A binder for this carboxylic esterase from Burkholderiaceae faced a mixed surface, where nonpolar side chains lay among charged groups and exposed backbone. Covering the former is generally favorable, whereas stripping water from the latter costs energy unless new partners are supplied. All structures and binding outcomes described here were computed rather than measured.

Target sequence: MSALGLAAMGSYTVGGRAVTVEGRAKRTVALSAGLGLDYDPNGQFWIEQAYVQYFVPSTQRVEWPLVLIHGGGLTGSAWETTPDGRPGWLHDFLVAGFAVHVVDNVERGRAGFCALEGEWDGMPIVRSEQESWALYRIGDASDYVRRIPYAGQRFPYTCLGELTRRTVPRWPATIDAQRRALLALIERLGPCIVLGHSQGGGFAIELAATRPDLVRAAVALEPHGNFSSIGSVALHNRPLLLVSGDYFAQSALWRDLDAKAQGALLAWGRAGGIPHTLRLNNQGLPGHSHMMMMDEGSERIAALIVEWLSDVTAGQPRG

Starting 65-residue minibinder: MDEELKKFVKEQVEFLSELADNGNFTDESRELVEKEVKEKGYTIDEFFEALYEWFDENFDLDDLI

A model of the two together, with the target as the first chain:
């Protein structure tokens, strides 16, 4: 494993709003027999911020910072050590010379979790291990109990419990808050590269489509989301890479989502951008799940992405 | 709106995704779709309008993933 040196690391928050709670009854929270903690639920709170941890490698080879945007139910930990203990893509991108900004999106992870009653509609959700098995295309749902994955599966499914320990509750109602926080992030950074997974891939595409002045290149790993913003402004040759794994024949849902993402590439080209697709099966890399950044061999995918980023950013004016 | 056009859009996107090459939806790929669209009797604008309608049909899938 290559030595990794950092020139800097730190964190910040972006977005968010203050909320004032009034008129709630003060109460005593019992700690032990005869001892209580006074609690006043009133006051000012901050919600809807994102949290970002950043890392600057000692040898920086790419001028634009790389923003990593996790998918639904995850945090920035998705880019860290894999469930089976290998280095993750955060490591790989830092070694490749990118300054990296890792997002914990609104209302999850280190961004916090709002417990203010009635602030958002509905209940938070979290995916079970059982749902994740089929949803992430590790194997058929009926094969979960016996742990029989699809043939050739690269996800380290014997370590699935480590993934589910990293799965966090999220509020479905916070999609717009997430958009606002990510926009605030790229406005803070200026010109940058965005890479998103799943729901985060949808956000990466939206940011790139609406702010081509800031998003100089985008990478989307099996994205889903709102692609209707493509074409709202001219894309001026901005590159977009779509990365797709395996086992789509086994999932009508993911065939539908992938087809729409491929359709987004047609719209990208029409809007003046440069669309790019990378089907890992066509690159001799079969067996990748929806969680491709965690799969055995994920470092080869990261290398292809780094190579693509180097190619598409080398000719862009710094302006 | 036109169900046959929506089916055609999906078929063209799936066809191109199966032909995906080493790095871009090239001018040749776009020209191939445009040729097929015209041969089927649609305008390019009609094709893309239907594509955007398809985008909107499951706009909030994020609640499912």
């Amino acid at each position: 494993m290559s030595a990794l040196g950092l020139a800097a690391m730190g964190s910040y928050t972006v977005g968010g709003r203050a909320v004032t709670v009034e008129g709630r009854a003060k109460r005593t929270v019992a700690l032990s027999a005869g001892l209580g903690l006074d609690y006043d639920p009133n006051g000012q709170f901050w919600i809807e911020q994102a949290y970002v941890q950043y890392f600057v490698p000692s040898t920086q080879r790419v001028e634009w910072p790389l923003v990593l945007i996790h998918g639904g139910g995850l945090t920035g930990s998705a880019w860290e050590t894999t469930p089976d203990g290998r280095p993750g893509w955060l490591h790989d991108f830092l070694v490749a010379g990118f300054a990296v900004h890792v997002v914990d999106n609104v209302e999850r992870g280190r961004a916090g979790f709002c417990a203010l009653e009635g602030e958002w509609d509905g209940m938070p959700i979290v995916r079970s291990e059982q749902e994740s098995w089929a949803l992430y295309r590790i194997g058929d749902a009926s094969d979960y109990v016996r742990r029989i994955p699809y043939a050739g599966q690269r996800f380290p499914y014997t370590c699935l419990g480590e993934l589910t320990r990293r799965t966090v509750p999220r509020w479905p109602a916070t999609i717009d808050a997430q958009r606002r926080a990510l926009l605030a992030l790229i406005e803070r950074l200026g010109p940058c590269i965005v890479l998103g997974h799943s729901q985060g891939g949808g956000f990466a595409i939206e940011l790139a489509a609406t702010r081509p002045d800031l998003v100089r290149a985008a990478v989307a790993l099996e994205p889903h989301g709102n692609f209707s913003s493509i074409g709202s402004v001219a894309l001026h040759n901005r590159p977009l890479l779509l990365v797709s794994g395996d086992y789509f024949a086994q999932s009508a849902l993911w065939r539908d989502l992938d087809a729409k993402a491929q359709g987004a590439l047609l719209a990208w080209g029409r809007a003046g951008g440069i669309p790019h697709t990378l089907r890992l099966n066509n690159q001799g890399l079969p067996g990748h799940s929806h969680m491709m950044m965690m799969d055995e061999g994920s470092e080869r995918i990261a290398a292809l992405i780094v190579e693509w980023l180097s190619d598409v950013t080398a000719g862009q004016p710094r302006g | 709106m036109d169900e046959e056009l929506k089916k055609f859009v999906k078929e063209q996107v799936e066809f191109l995704s199966e032909l995906a090459d080493n790095g871009n939806f090239t001018d040749e790929s776009r020209e191939l779709v445009e040729k097929e669209v015209k041969e089927k009797g649609y305008t390019i604008d009609e094709f893309f309008e239907a594509l955007y309608e398809w985008f909107d049909e499951n706009f909030d899938l994020d609640d499912l993933i």

Each variant was made from, and compared with, the best design so far, termed the incumbent. Residues numbered up to 65 below belong to the binder, and all higher numbers to the target.

## Variant 1

Put simply, N24Y, W54E and D62T together were predicted to loosen binding. In binder helix 3, Trp54 had rested against target Ala259 and Lys260, and Asp62 against His224; neither replacement kept a stable contact. Tyr24, in a loop, only grazed Thr277. Losing the broad indole surface was a plausible cause, although it was not isolated.

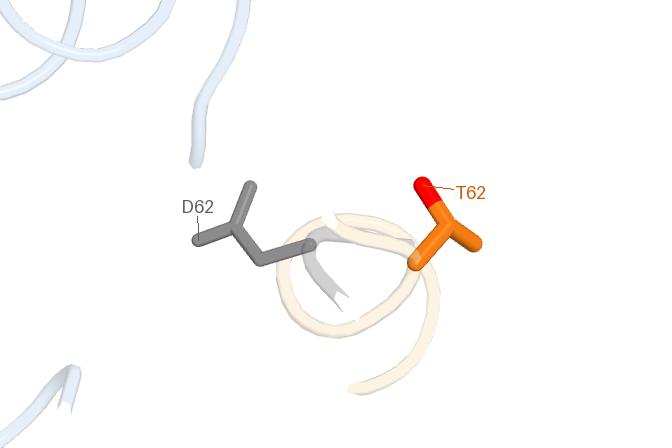
D62T, with the old binder overlaid on the new pose, the old side chain gray and the new orange; target residues, blue in close-ups, were too distant to draw here. Each close-up shows one of several predicted models, with close polar atoms joined by dashes; the discussion ignores those that don't recur across predictions.

## Variant 2

The F55Y variant was dropped, with far weaker predicted binding. Phe55, in helix 3, had nestled against target Phe227, Gly263, Ala264 and Ala267, and the tyrosine version could not be placed reliably. This largely nonpolar patch probably accommodated the added hydroxyl poorly.

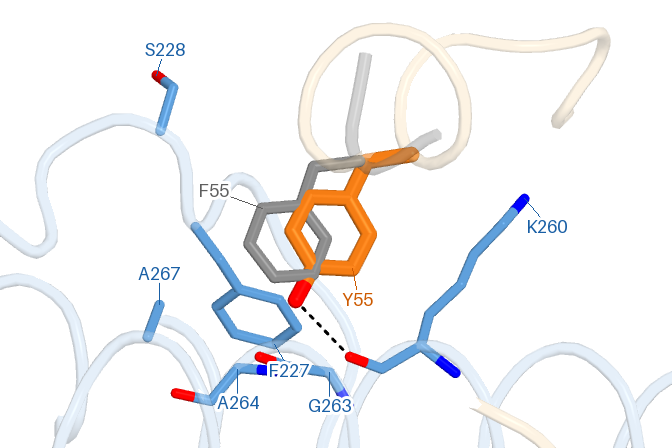
F55Y with target Phe227, Gly263, Ala264 and Ala267.

## Variant 3

For D45P, the computed binding outlook was strongly negative. Asp45 had formed a salt bridge with target Arg270, and no dependable binding mode emerged after the substitution. Proline removed both the charge and a backbone NH in helix 3, so the lost ion pair, a disturbed helix or both could have been responsible.

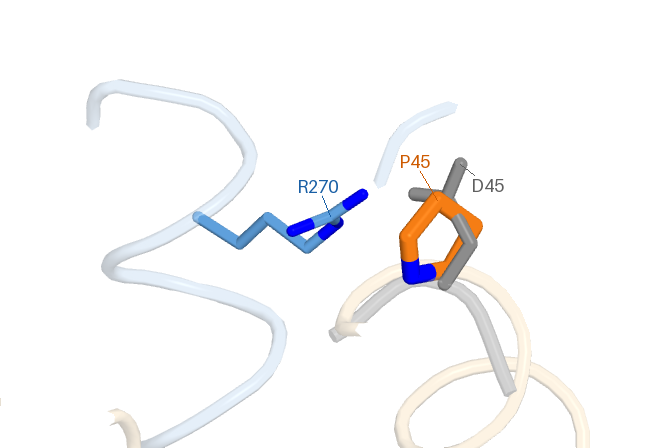
D45P overlaid on the earlier pose, with target Arg270.

## Variant 4

Compared with the incumbent, the binder carrying N24P, D62E and I65V showed essentially no change in predicted affinity and was not retained. Pro24 stayed clear of the target, while Glu62 exchanged packing against His224 for glancing contacts. The smaller terminal Val65 lost Leu253, Trp254 and Leu257 but kept Leu135, His224 and the backbone hydrogen bond to Arg170, suggesting some latitude in size.

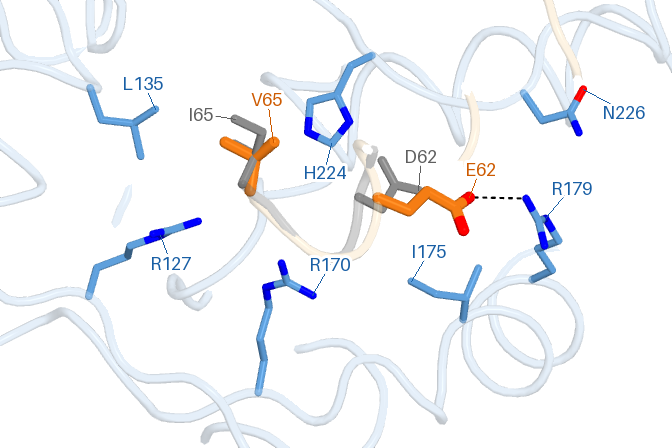
I65V and D62E with target Leu135, Arg170, His224 and Asn226.

## Variant 5

Carrying F48L, the binder was predicted to be far weaker than the incumbent. Phe48, in helix 3, had spanned target Leu266 and Arg270, whereas leucine reached only Arg270. That arginine switched its salt bridge from binder Asp45 to Glu34, and Phe59 and Asp62 lost their packing. Hydrophobicity alone apparently could not replace the ring's reach and flat face.

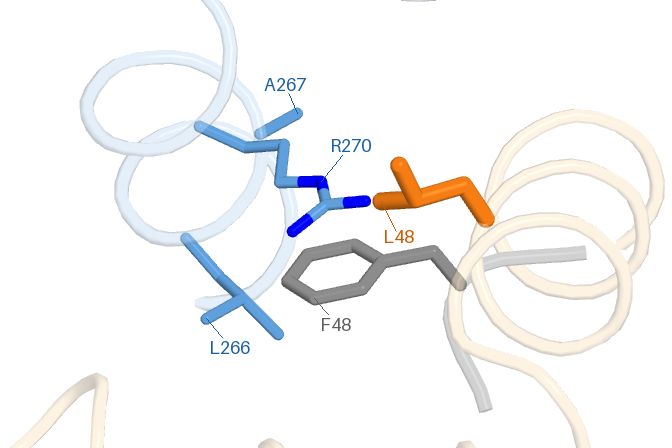
F48L with target Leu266, Ala267 and Arg270.

## Variant 6

In short, I65L left modelled binding much as before, and the incumbent stayed. Leucine retained target Leu135, His224 and Trp254 while giving up Leu253, Leu257 and the backbone hydrogen bond to Arg170. The terminus seemed to accept differently branched aliphatic side chains.

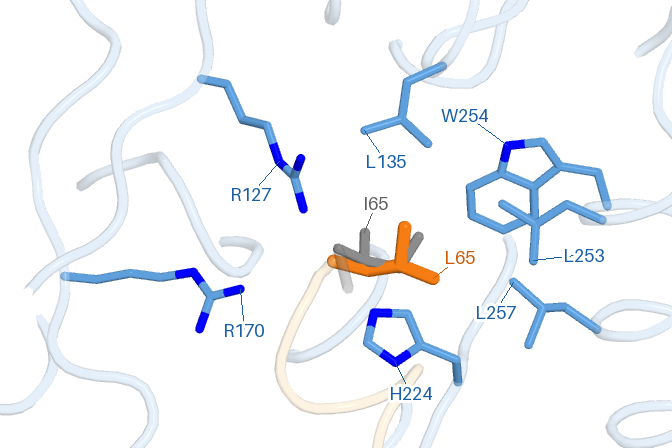
I65L with target Leu135, Arg170, His224, Leu253, Trp254 and Leu257.

## Variant 7

The variant combining G23L, F48I and W54M was discarded, being predicted to bind far worse. Loop residue 23 lost its backbone hydrogen bond to target His276, Ile48 kept Arg270 but missed Leu266, and Met54 merely brushed Lys260. The change at position 48 echoed F48L, but any of the three could have contributed.

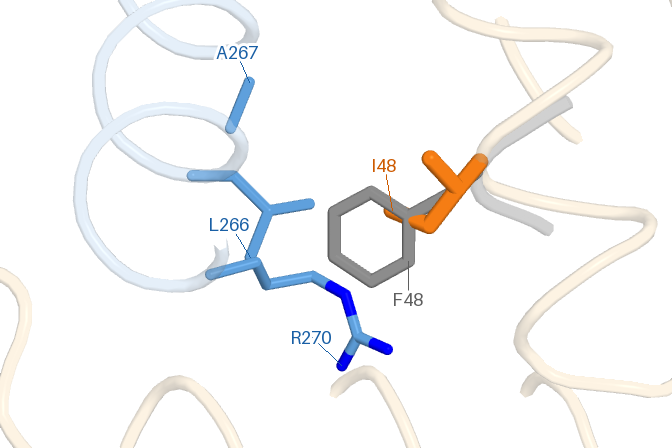
F48I with target Leu266, Ala267 and Arg270.

## Variant 8

With F48I, N58E and L61W, all in helix 3, the predicted outlook was sharply unfavorable. The binder shifted, and Ile48 held neither target Leu266 nor Arg270. Position 58 lost a faint contact with Lys260, while Trp61 settled against His224 and Asp62 left it. The new aromatic contact apparently did not offset the combined losses.

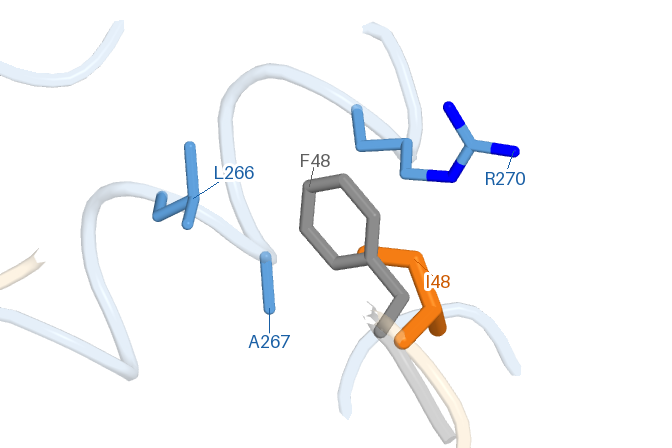
F48I in this variant, with target Leu266, Ala267 and Arg270.

## Variant 9

Relative to the incumbent, S17W, N22G and W54N brought a loss of predicted affinity. In helix 1, Trp17 spread over target Phe248, Arg255, Asp258 and Gln262 but lacked serine's backbone hydrogen bond to Arg279. Position 22 lost its hydrogen bond to Gln283, and Asn54 scarcely reached Lys260. Removal of Trp54 again accompanied a decline, though confounded by other substitutions.

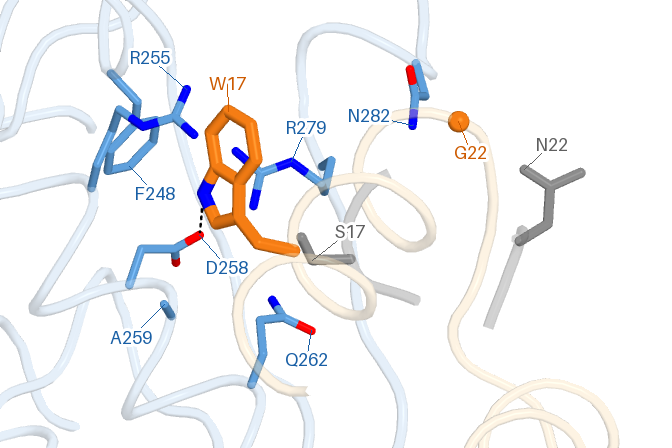
S17W and N22G with target Phe248, Arg255, Asp258, Gln262, Arg279 and Asn282.

## Variant 10

Bearing L51H, Y52M and F59H, the design was expected to bind far more weakly than the incumbent. Along helix 3, Leu51 had covered target Gly263, Phe59 had met Asn226, and Tyr52 had touched Ser228 and Ala267 while hydrogen-bonding to the Ile230 backbone. Polar histidines may have disrupted this nonpolar face, but the complex was too uncertain to apportion the effect.

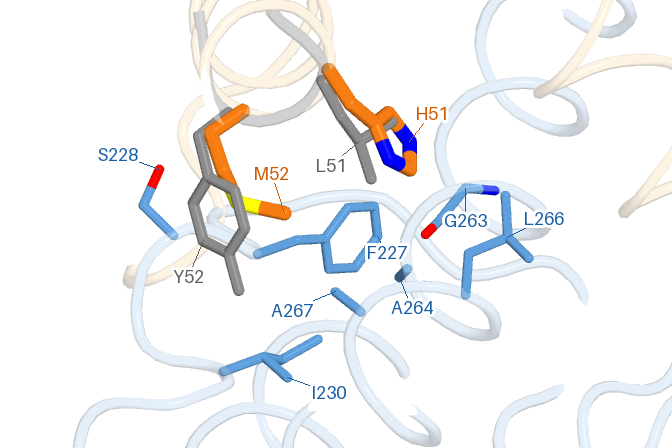
Y52M and L51H overlaid on the earlier pose, with target Ser228, Ile230, Gly263 and Ala267.

## Variant 11

Put plainly, N24W, F48E and L64M made predicted binding much looser. Trp24 gained contact with target His276, and Met64 preserved the backbone hydrogen bond to Arg127. Glu48 and binder Glu34 both formed salt bridges with Arg270, but position 48 lost Leu266. Ion pairs seemed a poor exchange for aromatic packing, though F48E was not tested alone.

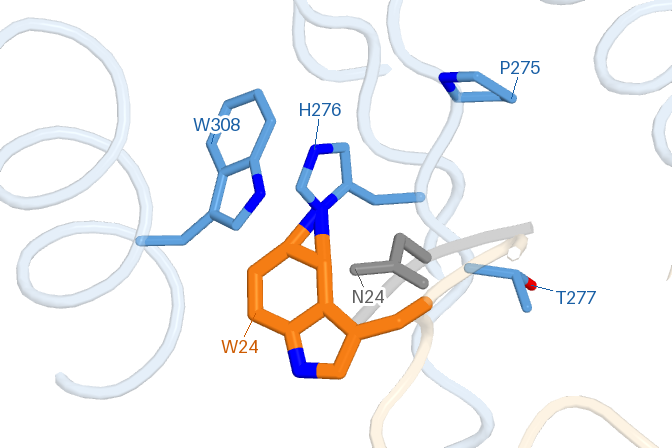
N24W with target Pro275, His276, Thr277 and Trp308.

## Variant 12

The L16A variant was predicted to bind better and became the incumbent. Position 16, in helix 1, only skimmed target Leu266 before and after, so its own contacts did not explain the gain. Elsewhere, binder Asn22 engaged Arg279, Phe59 moved from Asn226 to Leu253, and Asp62 left His224. The smaller side chain may have let the helices settle differently.

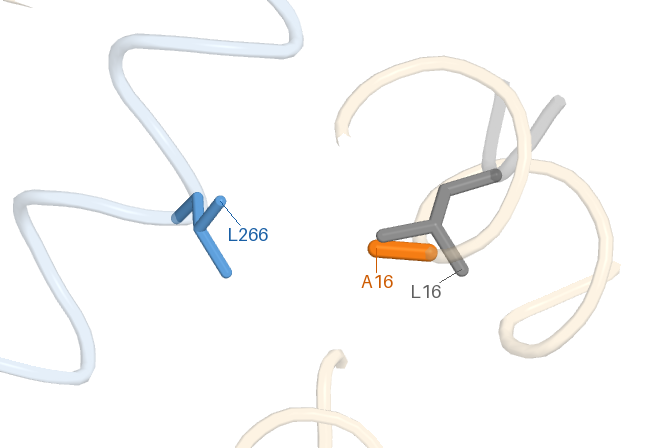
L16A with target Leu266.

## Variant 13

For F55Y on the new incumbent, the modelled outlook was again strongly negative. Tyr55 stayed against target Phe227, Gly263 and Ala264 and hydrogen-bonded to the backbone of the last two, while binder Asn22 and Phe59 lost their recently acquired packing. Helical backbone is usually already hydrogen-bonded, so the new bonds probably did not repay the burial of a hydroxyl.

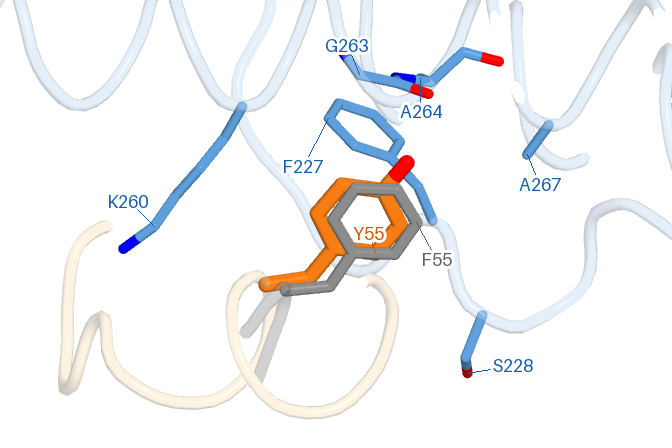
F55Y with target Phe227, Lys260, Gly263 and Ala264.

## Variant 14

Against the incumbent, the binder carrying T26A, Y52M and I65L showed a large gain in predicted affinity, and all three were carried forward. In helix 2, Ala26 lay against target Pro275 and His276, where threonine had made no lasting contact, and binder Ala16 closed onto Leu266. Met52 kept only Ser228, losing Ile230 and Ala267. Leu65 preserved the terminal packing without the Arg170 hydrogen bond.

A small, helix-favoring alanine allowing closer approach was a reasonable explanation, especially as I65L had earlier been neutral. Its effect could not, however, be separated from that of the accompanying substitutions.

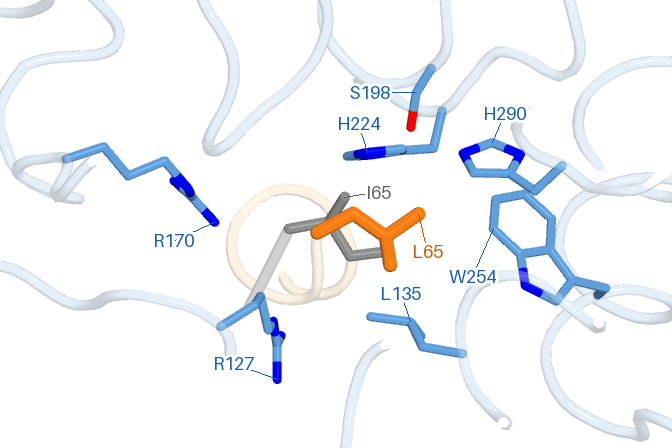
I65L with target Leu135, Arg170, His224 and Trp254.

## Variant 15

With L61E, the binder was predicted to be about as strong as the incumbent, which was kept. Leu61, in helix 3, had lacked a persistent partner, whereas glutamate touched target Ile175 and formed a salt bridge with Arg179. Desolvation of the charges, or the lost contact between binder Leu64 and Leu253, may have cancelled any benefit.

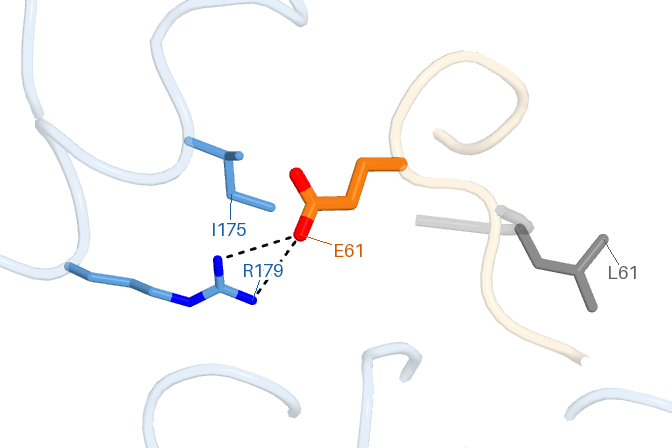
L61E, with the old binder overlaid on the new pose, beside target Ile175 and Arg179.

## Variant 16

Simply stated, D21E, G23N and F59H weakened predicted binding. In helix 1, Glu21 lost aspartate's salt bridge with target Arg279 and its backbone hydrogen bond to Asn282. Positions 23 and 59 kept their partners, but binder Ala20, Asp56 and Leu64 each lost an interaction. The length of the acidic side chain may have mattered, although D21E was not isolated.

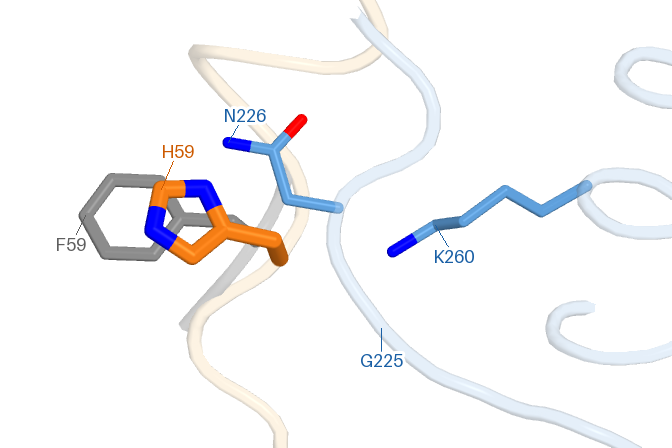
F59H with target Gly225, Asn226 and Lys260.

## Final design and site preferences

The best design carried L16A, T26A, Y52M and I65L. It was predicted to bind far better than the start, with a confidently modelled interface.

Final sequence: MDEELKKFVKEQVEFASELADNGNFADESRELVEKEVKEKGYTIDEFFEALMEWFDENFDLDDLL

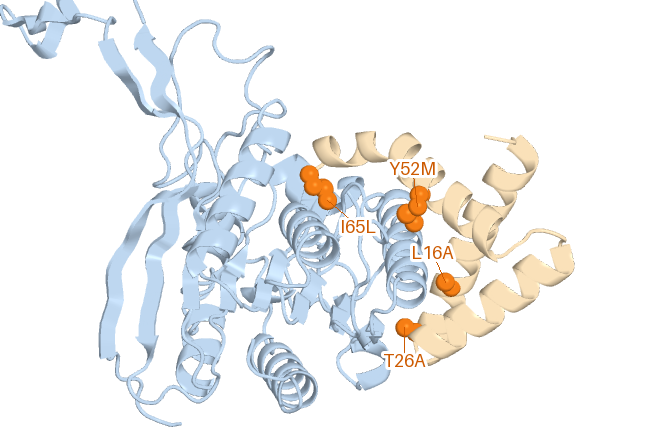
The final complex, with the target pale blue, the binder pale orange and side chains differing from the start as orange spheres.

The predictions favored an interface built on binder helix 3, with Phe48 across target Leu266 and Arg270, and Phe55 against Phe227, Gly263 and Ala264. Single substitutions supported both phenylalanines. Less direct evidence favored Trp54 beside Lys260 and aspartates at positions 45 and 21, paired with Arg270 and Arg279 respectively. Alanine was preferred to leucine at position 16, while Ala26 and Met52 were favored only as part of a combination. Position 65 accepted isoleucine, leucine or valine.

The predictions argued against a hydroxyl on the ring at position 55, aliphatic or acidic replacements at 48, and proline at 45. Added salt bridges and hydrogen bonds did not reliably improve computed binding; the gains came in variants that preserved both phenylalanines and trimmed side chains elsewhere.